Client: The target is the nucleotidyltransferase substrate binding protein from a Bacillota bacterium: MDRLTERLQSAKRALTNLDEALTIEIPSALERDATIKRFELAFEAAWKAVKEYLWVHEGLDLASPKSVIRSCREIGLLSEEQTVTVLRMTDDRNLAVHTYNDALAEEIYSRIREHAILLNHWLKAIYRYF

The starting nanobody, numbered sequentially, is: EVQLVESGGGLVQPGGSLRLSCAASGFTFSDYSMAWFRQAPGKEREFVAESLSESDIFYGASVVGRFTMSRDDSKNTVYLQMNSLRAEDTAVYYCAANLKESVSLFYAYWGQGTLVTVSS

In silico complex, binder last:
Amino acid sequence: MDRLTERLQSAKRALTNLDEALTIEIPSALERDATIKRFELAFEAAWKAVKEYLWVHEGLDLASPKSVIRSCREIGLLSEEQTVTVLRMTDDRNLAVHTYNDALAEEIYSRIREHAILLNHWLKAIYRYF
Amino acid sequence: EVQLVESGGGLVQPGGSLRLSCAASGFTFSDYSMAWFRQAPGKEREFVAESLSESDIFYGASVVGRFTMSRDDSKNTVYLQMNSLRAEDTAVYYCAANLKESVSLFYAYWGQGTLVTVSS
């Protein structure tokens, strides 16, 4: 199994786990924090899958999530509006790493469903044979 | 009962164009995202395009720049305009639907499919 296939499968598993957490209608603080962690893992797996796709199919060796996102805009995988939204999601992922208080956690959580939908579409764009 | 009915498939030469339609009934069309998938013989199902709204459309990397998806909410119908067709576009094309709010990689409703063959 090649590296791109492995990263796509890992991203699909991480997104499935996130989707399951999002079925909780009124989460406890523990469930909310678990959902935020699953978002972090799903974001990490997704951008690394897109990074590998860009290496294999475009010859681009990119080192950061934001450089991967910008390249997706340039090759047409993301529109300008979608790119802004994915960049905002990146900022939330970075904030989630340092989430120490309930107010910030609640703010990040309020956007995770929107982020999950976007991550699913981003993955689908490159998921040719799954 | 929910129904998704694809039409417009057929035989076309490489470089040609074809337009697919999918007529939907049995649900409030404006609440659903509509998608096209395709499956070539011996291959797994591949994402082609999805319309979350008339202006928010995602494309698969293999078709971006060549295919254009649109939806007409007044007719409960989505379209796929396929240009610059290649042999590798040969597949059964499926229409699928899911609630706009759903995060799932699985779609609730699927059509029966329409065959597109790109061949000399």

Consultant: Every structure and binding outcome here is a computed prediction, with nothing measured.

Client: What is your verdict on changing the binder's phenylalanine 58 to aspartate and leucine 105 to proline: help, hindrance or neither?

Consultant: A large predicted hindrance. In the binder's CDR2 loop, Phe58 rests against target Gln82, Leu118 and His121, while Leu105 in CDR3 meets target Lys12 and Asn120. The variant has no reliable pose. Burying a charge or constraining the loop could be responsible.

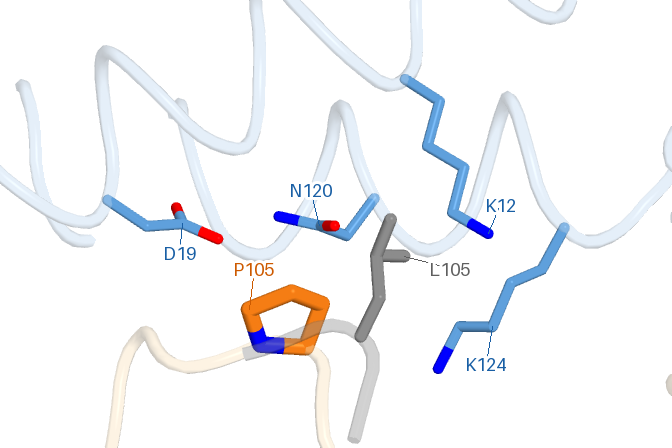
Leucine 105 to proline, overlaid on the earlier pose, with the old side chain gray, the new orange, and target residues including Lys12 and Asn120 blue. Each close-up shows one of several predicted models, with close polar atoms joined by dashes; the description keeps to bonds found in a majority of the models.

Client: Is phenylalanine 58 to arginine with leucine 105 to glutamate an improvement or a regression?

Consultant: A large predicted regression, again without a dependable pose. Both hydrophobic side chains become charged, suggesting that at least one site needs nonpolar packing.

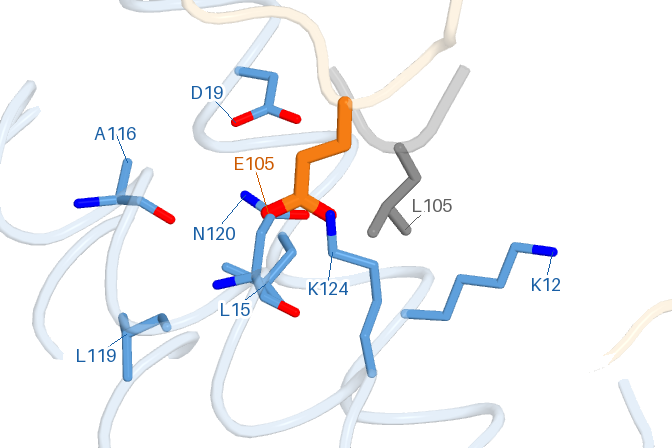
Leucine 105 to glutamate, overlaid on the earlier pose near target Lys12, Asp19 and Asn120.

Client: What's the effect of phenylalanine 58 to isoleucine with tyrosine 107 to threonine?

Consultant: Strongly negative in the prediction, with the binder's placement uncertain. Isoleucine lacks Phe58's flat ring, and threonine is probably too short to keep the hydrogen bond from CDR3's Tyr107 to target Lys124.

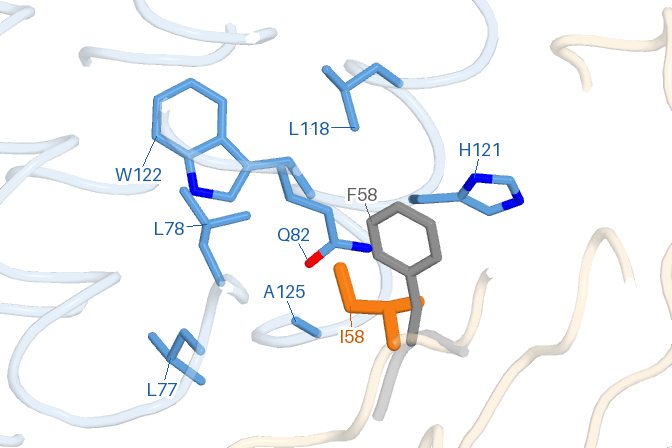
Phenylalanine 58 to isoleucine, near target Gln82, Leu118 and His121.

Client: Do lysine 100 to serine, valine 103 to aspartate, serine 104 to arginine and leucine 105 to proline help or hinder?

Consultant: They greatly hinder predicted binding, and no convincing pose emerges. Among these CDR3 residues, Lys100 and Ser104 only graze the target, but Val103 sits against target Asp19, Leu22, Ala116 and Ile117. Aspartate may be repelled there, and proline may distort the loop.

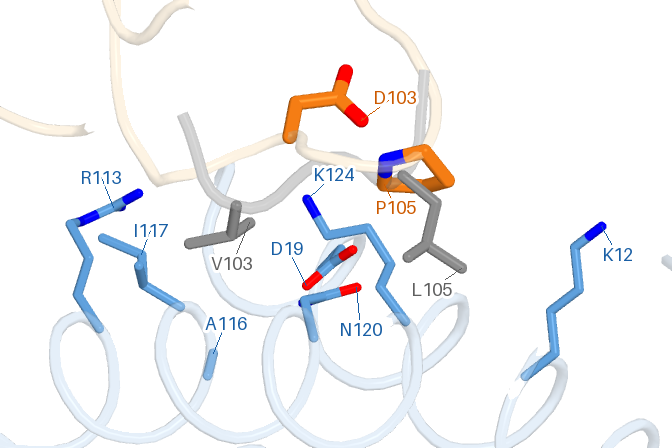
Valine 103 to aspartate and leucine 105 to proline, overlaid on the earlier pose near target Asp19 and Asn120.

Client: Is leucine 52 to isoleucine alone an improvement or a regression?

Consultant: A predicted regression. This CDR2 position contacts target His121 either way, and binder Tyr107 even gains packing against target Lys124, so the contacts don't explain the decline.

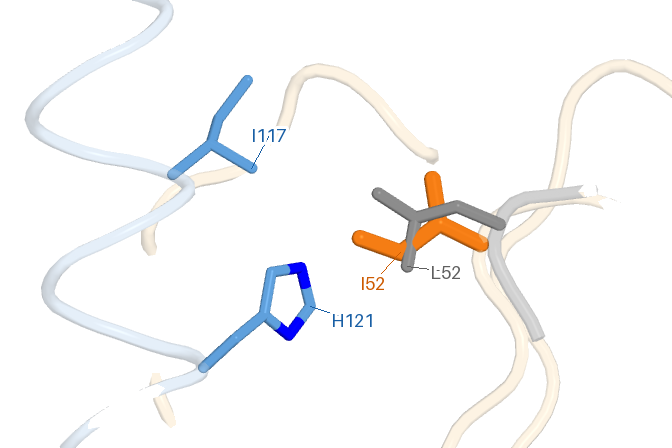
Leucine 52 to isoleucine, beside target Ile117 and His121.

Client: What's the effect of leucine 52 to valine with aspartate 56 to glutamate?

Consultant: Strongly negative, as modelled, with no trustworthy pose. Shortening residue 52 may loosen its contact with target His121, while lengthening CDR2's Asp56 may upset its hydrogen bond to target Gln82.

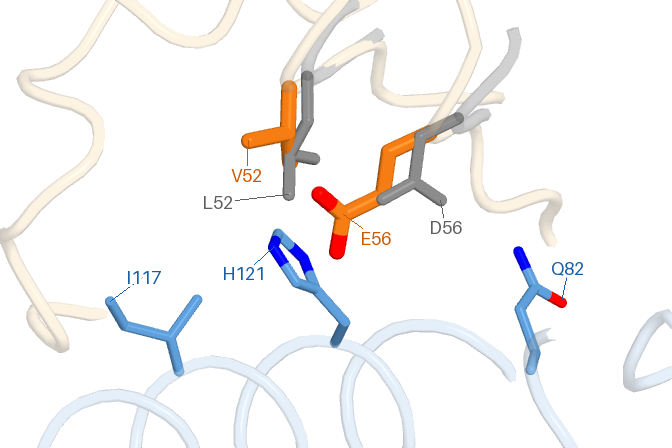
Leucine 52 to valine and aspartate 56 to glutamate, near target Gln82 and His121.

Client: Your verdict on leucine 105 to tryptophan: help, hindrance or neither?

Consultant: A large predicted help, and this becomes the running best. Tryptophan keeps leucine's contacts with target Lys12 and Asn120, extends to Leu123, Lys124 and Tyr127, and hydrogen bonds to Asn120. Binder Tyr107 also gains packing against target Lys124. The broad indole ring probably covers helical surface that leucine leaves exposed.

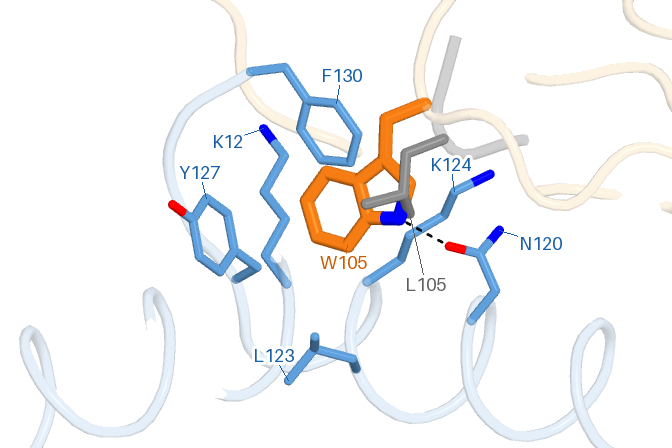
Leucine 105 to tryptophan, among target Lys12, Asn120, Leu123, Lys124 and Tyr127.

Client: Do serine 33 to threonine, leucine 52 to tryptophan, valine 103 to threonine and tyrosine 107 to phenylalanine improve on that or regress?

Consultant: They regress in the prediction. Trp52 adds contact with target Ile117, and Thr103 hydrogen bonds to target Asp19 and Asn120. However, Phe107 lacks the hydroxyl for bonding to target Lys124, CDR1's residue 33 loses its faint touch on target His121, and binder Phe47 stops packing against target Ala125. The losses apparently outweigh the gains.

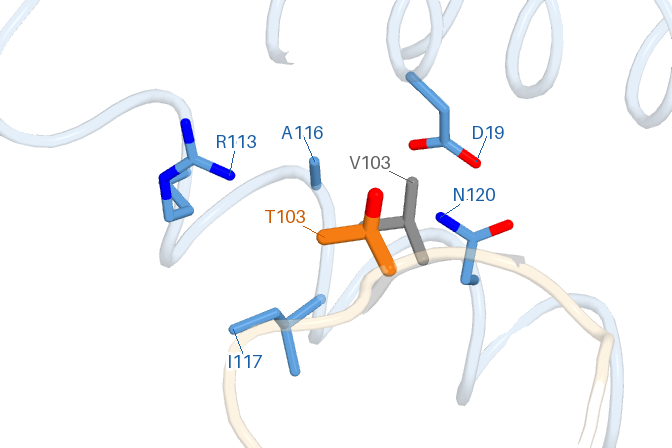
Valine 103 to threonine, near target Asp19, Ala116, Ile117 and Asn120.

Client: What's the effect of isoleucine 57 to tryptophan, glutamate 101 to glutamine, tryptophan 105 to phenylalanine and tyrosine 107 to arginine?

Consultant: Strongly negative, by prediction, leaving the pose unresolved. Ile57 and Glu101 make backbone hydrogen bonds to target Gln82 and Arg113 respectively, which new side chains might preserve. Likelier problems are the smaller ring at 105 and arginine's positive charge near target Lys124.

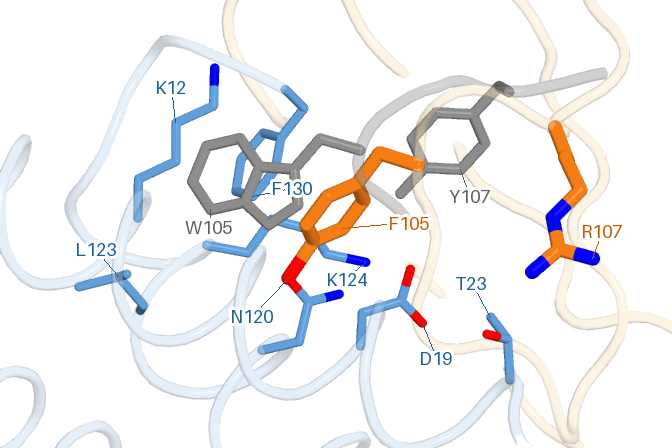
Tryptophan 105 to phenylalanine and tyrosine 107 to arginine, near target Asn120 and Lys124.

Client: Is asparagine 98 to glutamine with glutamate 101 to aspartate a help, a hindrance or neither?

Consultant: A predicted help, and both CDR3 changes carry forward. The longer Gln98 just reaches target His121 and Lys124, where asparagine makes no steady contact. Asp101 keeps the backbone bond to target Arg113, while binder Tyr107 loses its packing against Lys124. These small shifts don't clearly explain the gain.

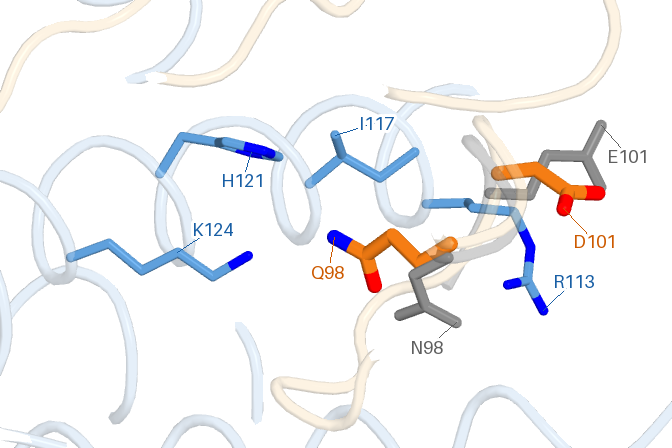
Asparagine 98 to glutamine and glutamate 101 to aspartate, near target Arg113, His121 and Lys124.

Client: Is aspartate 56 to tyrosine with tyrosine 107 to glutamate an improvement or a regression?

Consultant: A large computed regression, without a credible pose. The hydrogen bonds to target Gln82 and Lys124 are both at risk. Glutamate could in principle pair with lysine, but charge matching also requires suitable geometry.

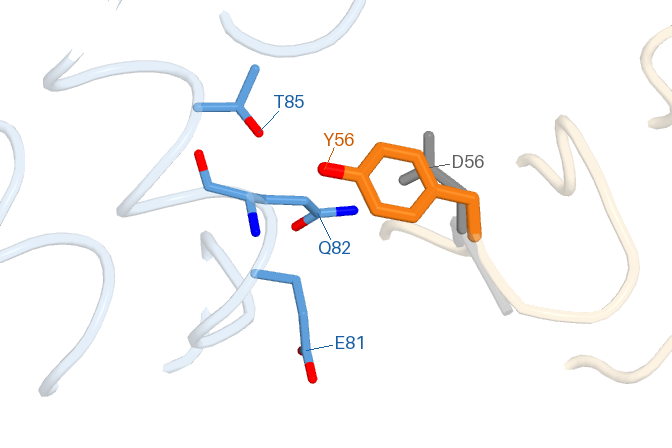
Aspartate 56 to tyrosine, overlaid on the earlier pose near target Glu81, Gln82 and Thr85.

Client: What's the effect of leucine 52 to isoleucine with glutamine 98 to asparagine?

Consultant: Negative, as predicted. Ile52 still meets target His121, but Asn98 gives up glutamine's light contacts, and binder Asp101 loses its backbone bond to target Arg113. Since Ile52 alone fares worse too, the shorter residue 98 need not be the cause.

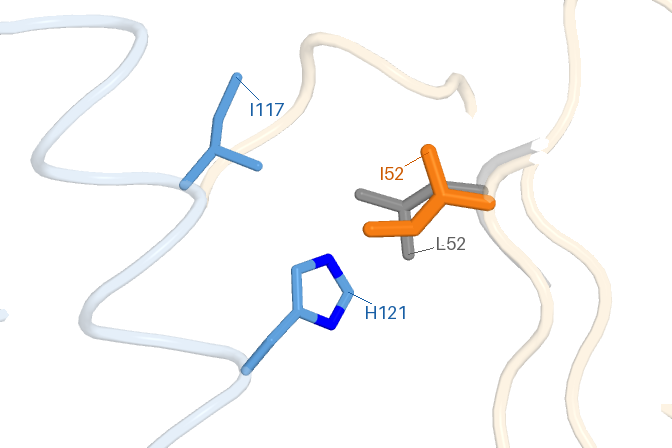
Leucine 52 to isoleucine, next to target Ile117 and His121.

Client: Your verdict on aspartate 101 to glutamate, tryptophan 105 to leucine, phenylalanine 106 to histidine and tyrosine 107 to phenylalanine?

Consultant: A large predicted hindrance. Leu105 loses target Leu123, Lys124 and Tyr127 and the hydrogen bond to Asn120, while Phe107 loses the bond to Lys124. Binder Arg45 also loses a backbone bond to target Phe130, and binder Val103 slips off target Ala116. Contacts at 101 are unchanged, and 106 has no steady partner either way.

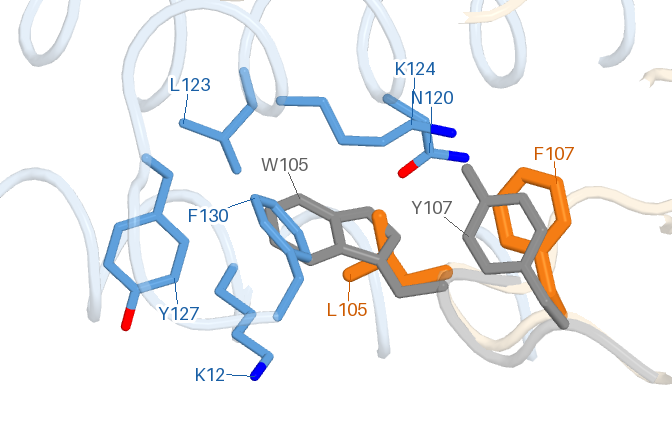
Tryptophan 105 to leucine and tyrosine 107 to phenylalanine, near target Asn120, Lys124 and Tyr127.

Client: With just tryptophan 105 to leucine and tyrosine 107 to phenylalanine, is it an improvement or a regression?

Consultant: A large predicted regression. Phe107 lies against target Lys124, but both positions lose their hydrogen bonds, and tryptophan's wider packing disappears. This pair is therefore damaging even without the changes at 101 and 106.

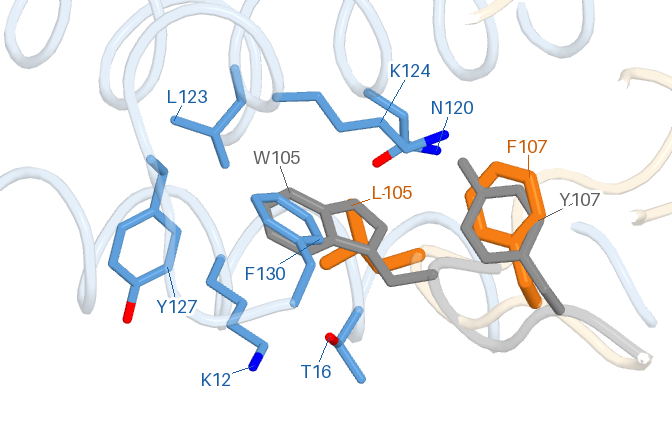
Tryptophan 105 to leucine and tyrosine 107 to phenylalanine, beside target Lys12, Leu123 and Lys124.

Client: What's the effect of leucine 52 to isoleucine, valine 103 to phenylalanine, serine 104 to threonine and tryptophan 105 to leucine?

Consultant: Strongly negative in the model, which cannot place the binder reliably. Losing tryptophan is a likely contributor, and phenylalanine may crowd valine's site by target Ala116 and Ile117.

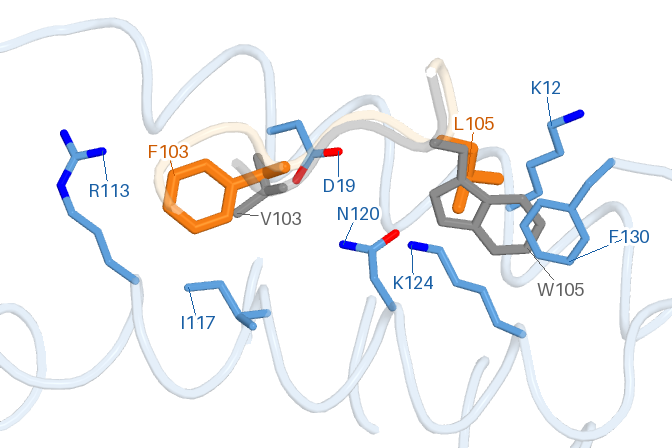
Tryptophan 105 to leucine and valine 103 to phenylalanine, near target Asp19, Ile117 and Asn120.

Client: Do leucine 52 to isoleucine, tyrosine 59 to asparagine, valine 103 to leucine and phenylalanine 106 to leucine help or hinder?

Consultant: They help predicted binding, and all four join the running best. Leu103 keeps valine's contacts and adds packing against target Asn120. Ile52 still meets target His121, CDR2's residue 59 still skims target Leu77 and Ala125, and 106 remains without a steady partner. In the framework, Glu46 gains contact with target Tyr129, while Arg45 loses its bond to target Phe130. Leucine's longer reach at 103 may contribute, but no trial isolates it.

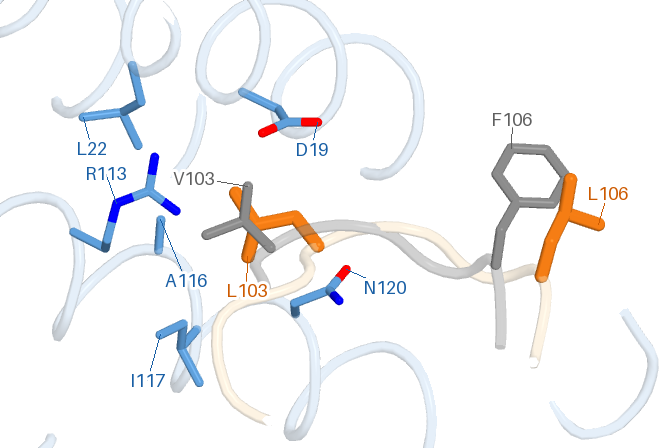
Valine 103 to leucine and phenylalanine 106 to leucine, with target Asp19, Ala116, Ile117 and Asn120.

Client: Is glutamate 50 to glutamine an improvement or a regression?

Consultant: A large predicted regression. This CDR2 residue keeps its packing and hydrogen bond with target His121 but loses its salt bridge to target Lys124. Binder Trp105 also loses its bond to target Asn120. Because glutamine is nearly the same shape, the negative charge appears to be what matters.

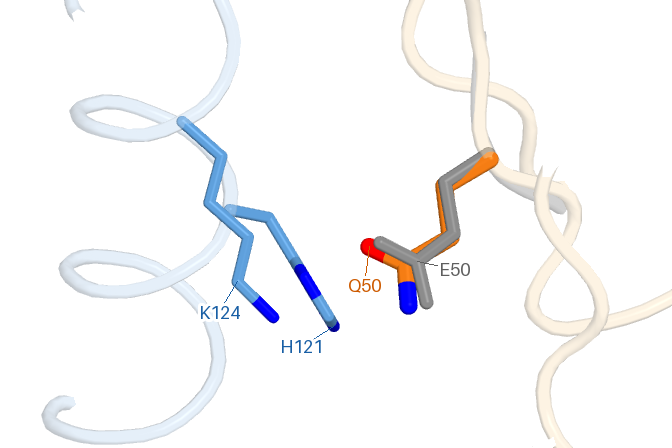
Glutamate 50 to glutamine, beside target His121 and Lys124.

Client: What's the effect of glutamine 98 to arginine, leucine 103 to alanine, tryptophan 105 to leucine and leucine 106 to valine?

Consultant: Strongly negative, as computed. Arg98 hydrogen bonds to target His121 but brings positive charge close to Lys124. Ala103 trades leucine's contacts for target Leu22 and Arg113, Leu105 retains only target Asn120, and 106 still makes no lasting contact. Binder Phe37 and Phe47 also lose target Phe130. Repulsion and reduced packing probably combine.

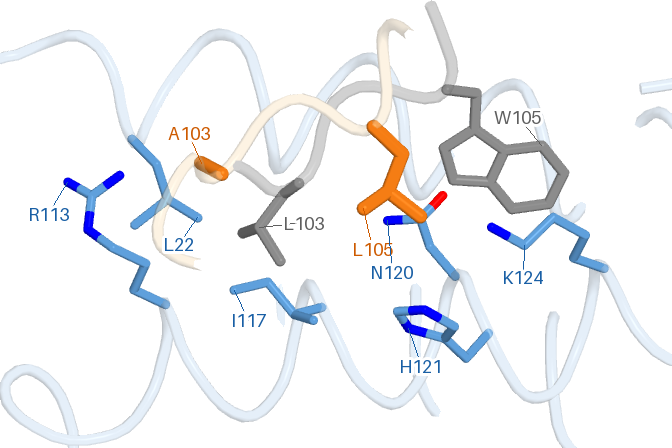
Tryptophan 105 to leucine and leucine 103 to alanine, with the old binder overlaid on the new pose near target Leu22, Arg113 and Asn120.

Client: Which design comes out best overall?

Consultant: The one carrying Ile52, Asn59, Gln98, Asp101, Leu103, Trp105 and Leu106, predicted to be far better than the start and to form a confidently modelled interface: EVQLVESGGGLVQPGGSLRLSCAASGFTFSDYSMAWFRQAPGKEREFVAESISESDIFNGASVVGRFTMSRDDSKNTVYLQMNSLRAEDTAVYYCAAQLKDSLSWLYAYWGQGTLVTVSS

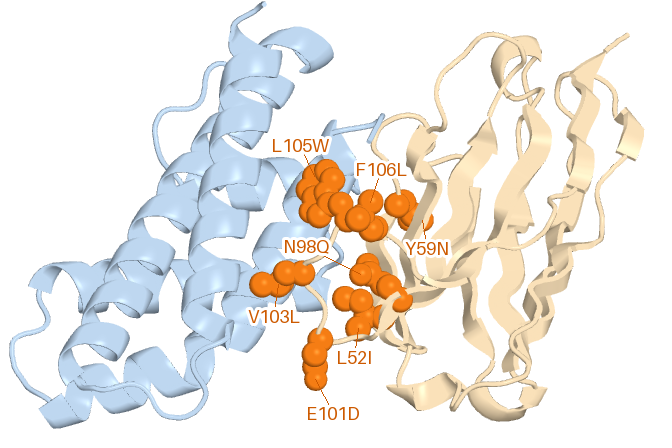
The whole final complex, with the target pale blue, the binder pale orange and side chains that differ from the start as orange spheres.

Client: So what does this target want from a binder?

Consultant: The predictions favor broad packing and specific polar bonds along the target helix bearing Asn120, His121 and Lys124. Single changes give the clearest evidence: a large aromatic tryptophan at binder position 105, and a negatively charged glutamate at 50 to pair with target Lys124.

Combined changes suggest, less firmly, keeping the binder's aromatic Phe58 against target Leu118 and His121, Tyr107's hydroxyl for target Lys124, Asp56 for target Gln82, and a medium aliphatic residue at 103. The framework participates too, with Glu46 forming a salt bridge to target Arg128, and Phe37 and Phe47 covering target Phe130.

The predictions disfavor neutralizing binder position 50 or shrinking 105. They also count against designs with charges at 58, 103 or 105, proline at 105, or arginine near target Lys124, although those appear only alongside other changes.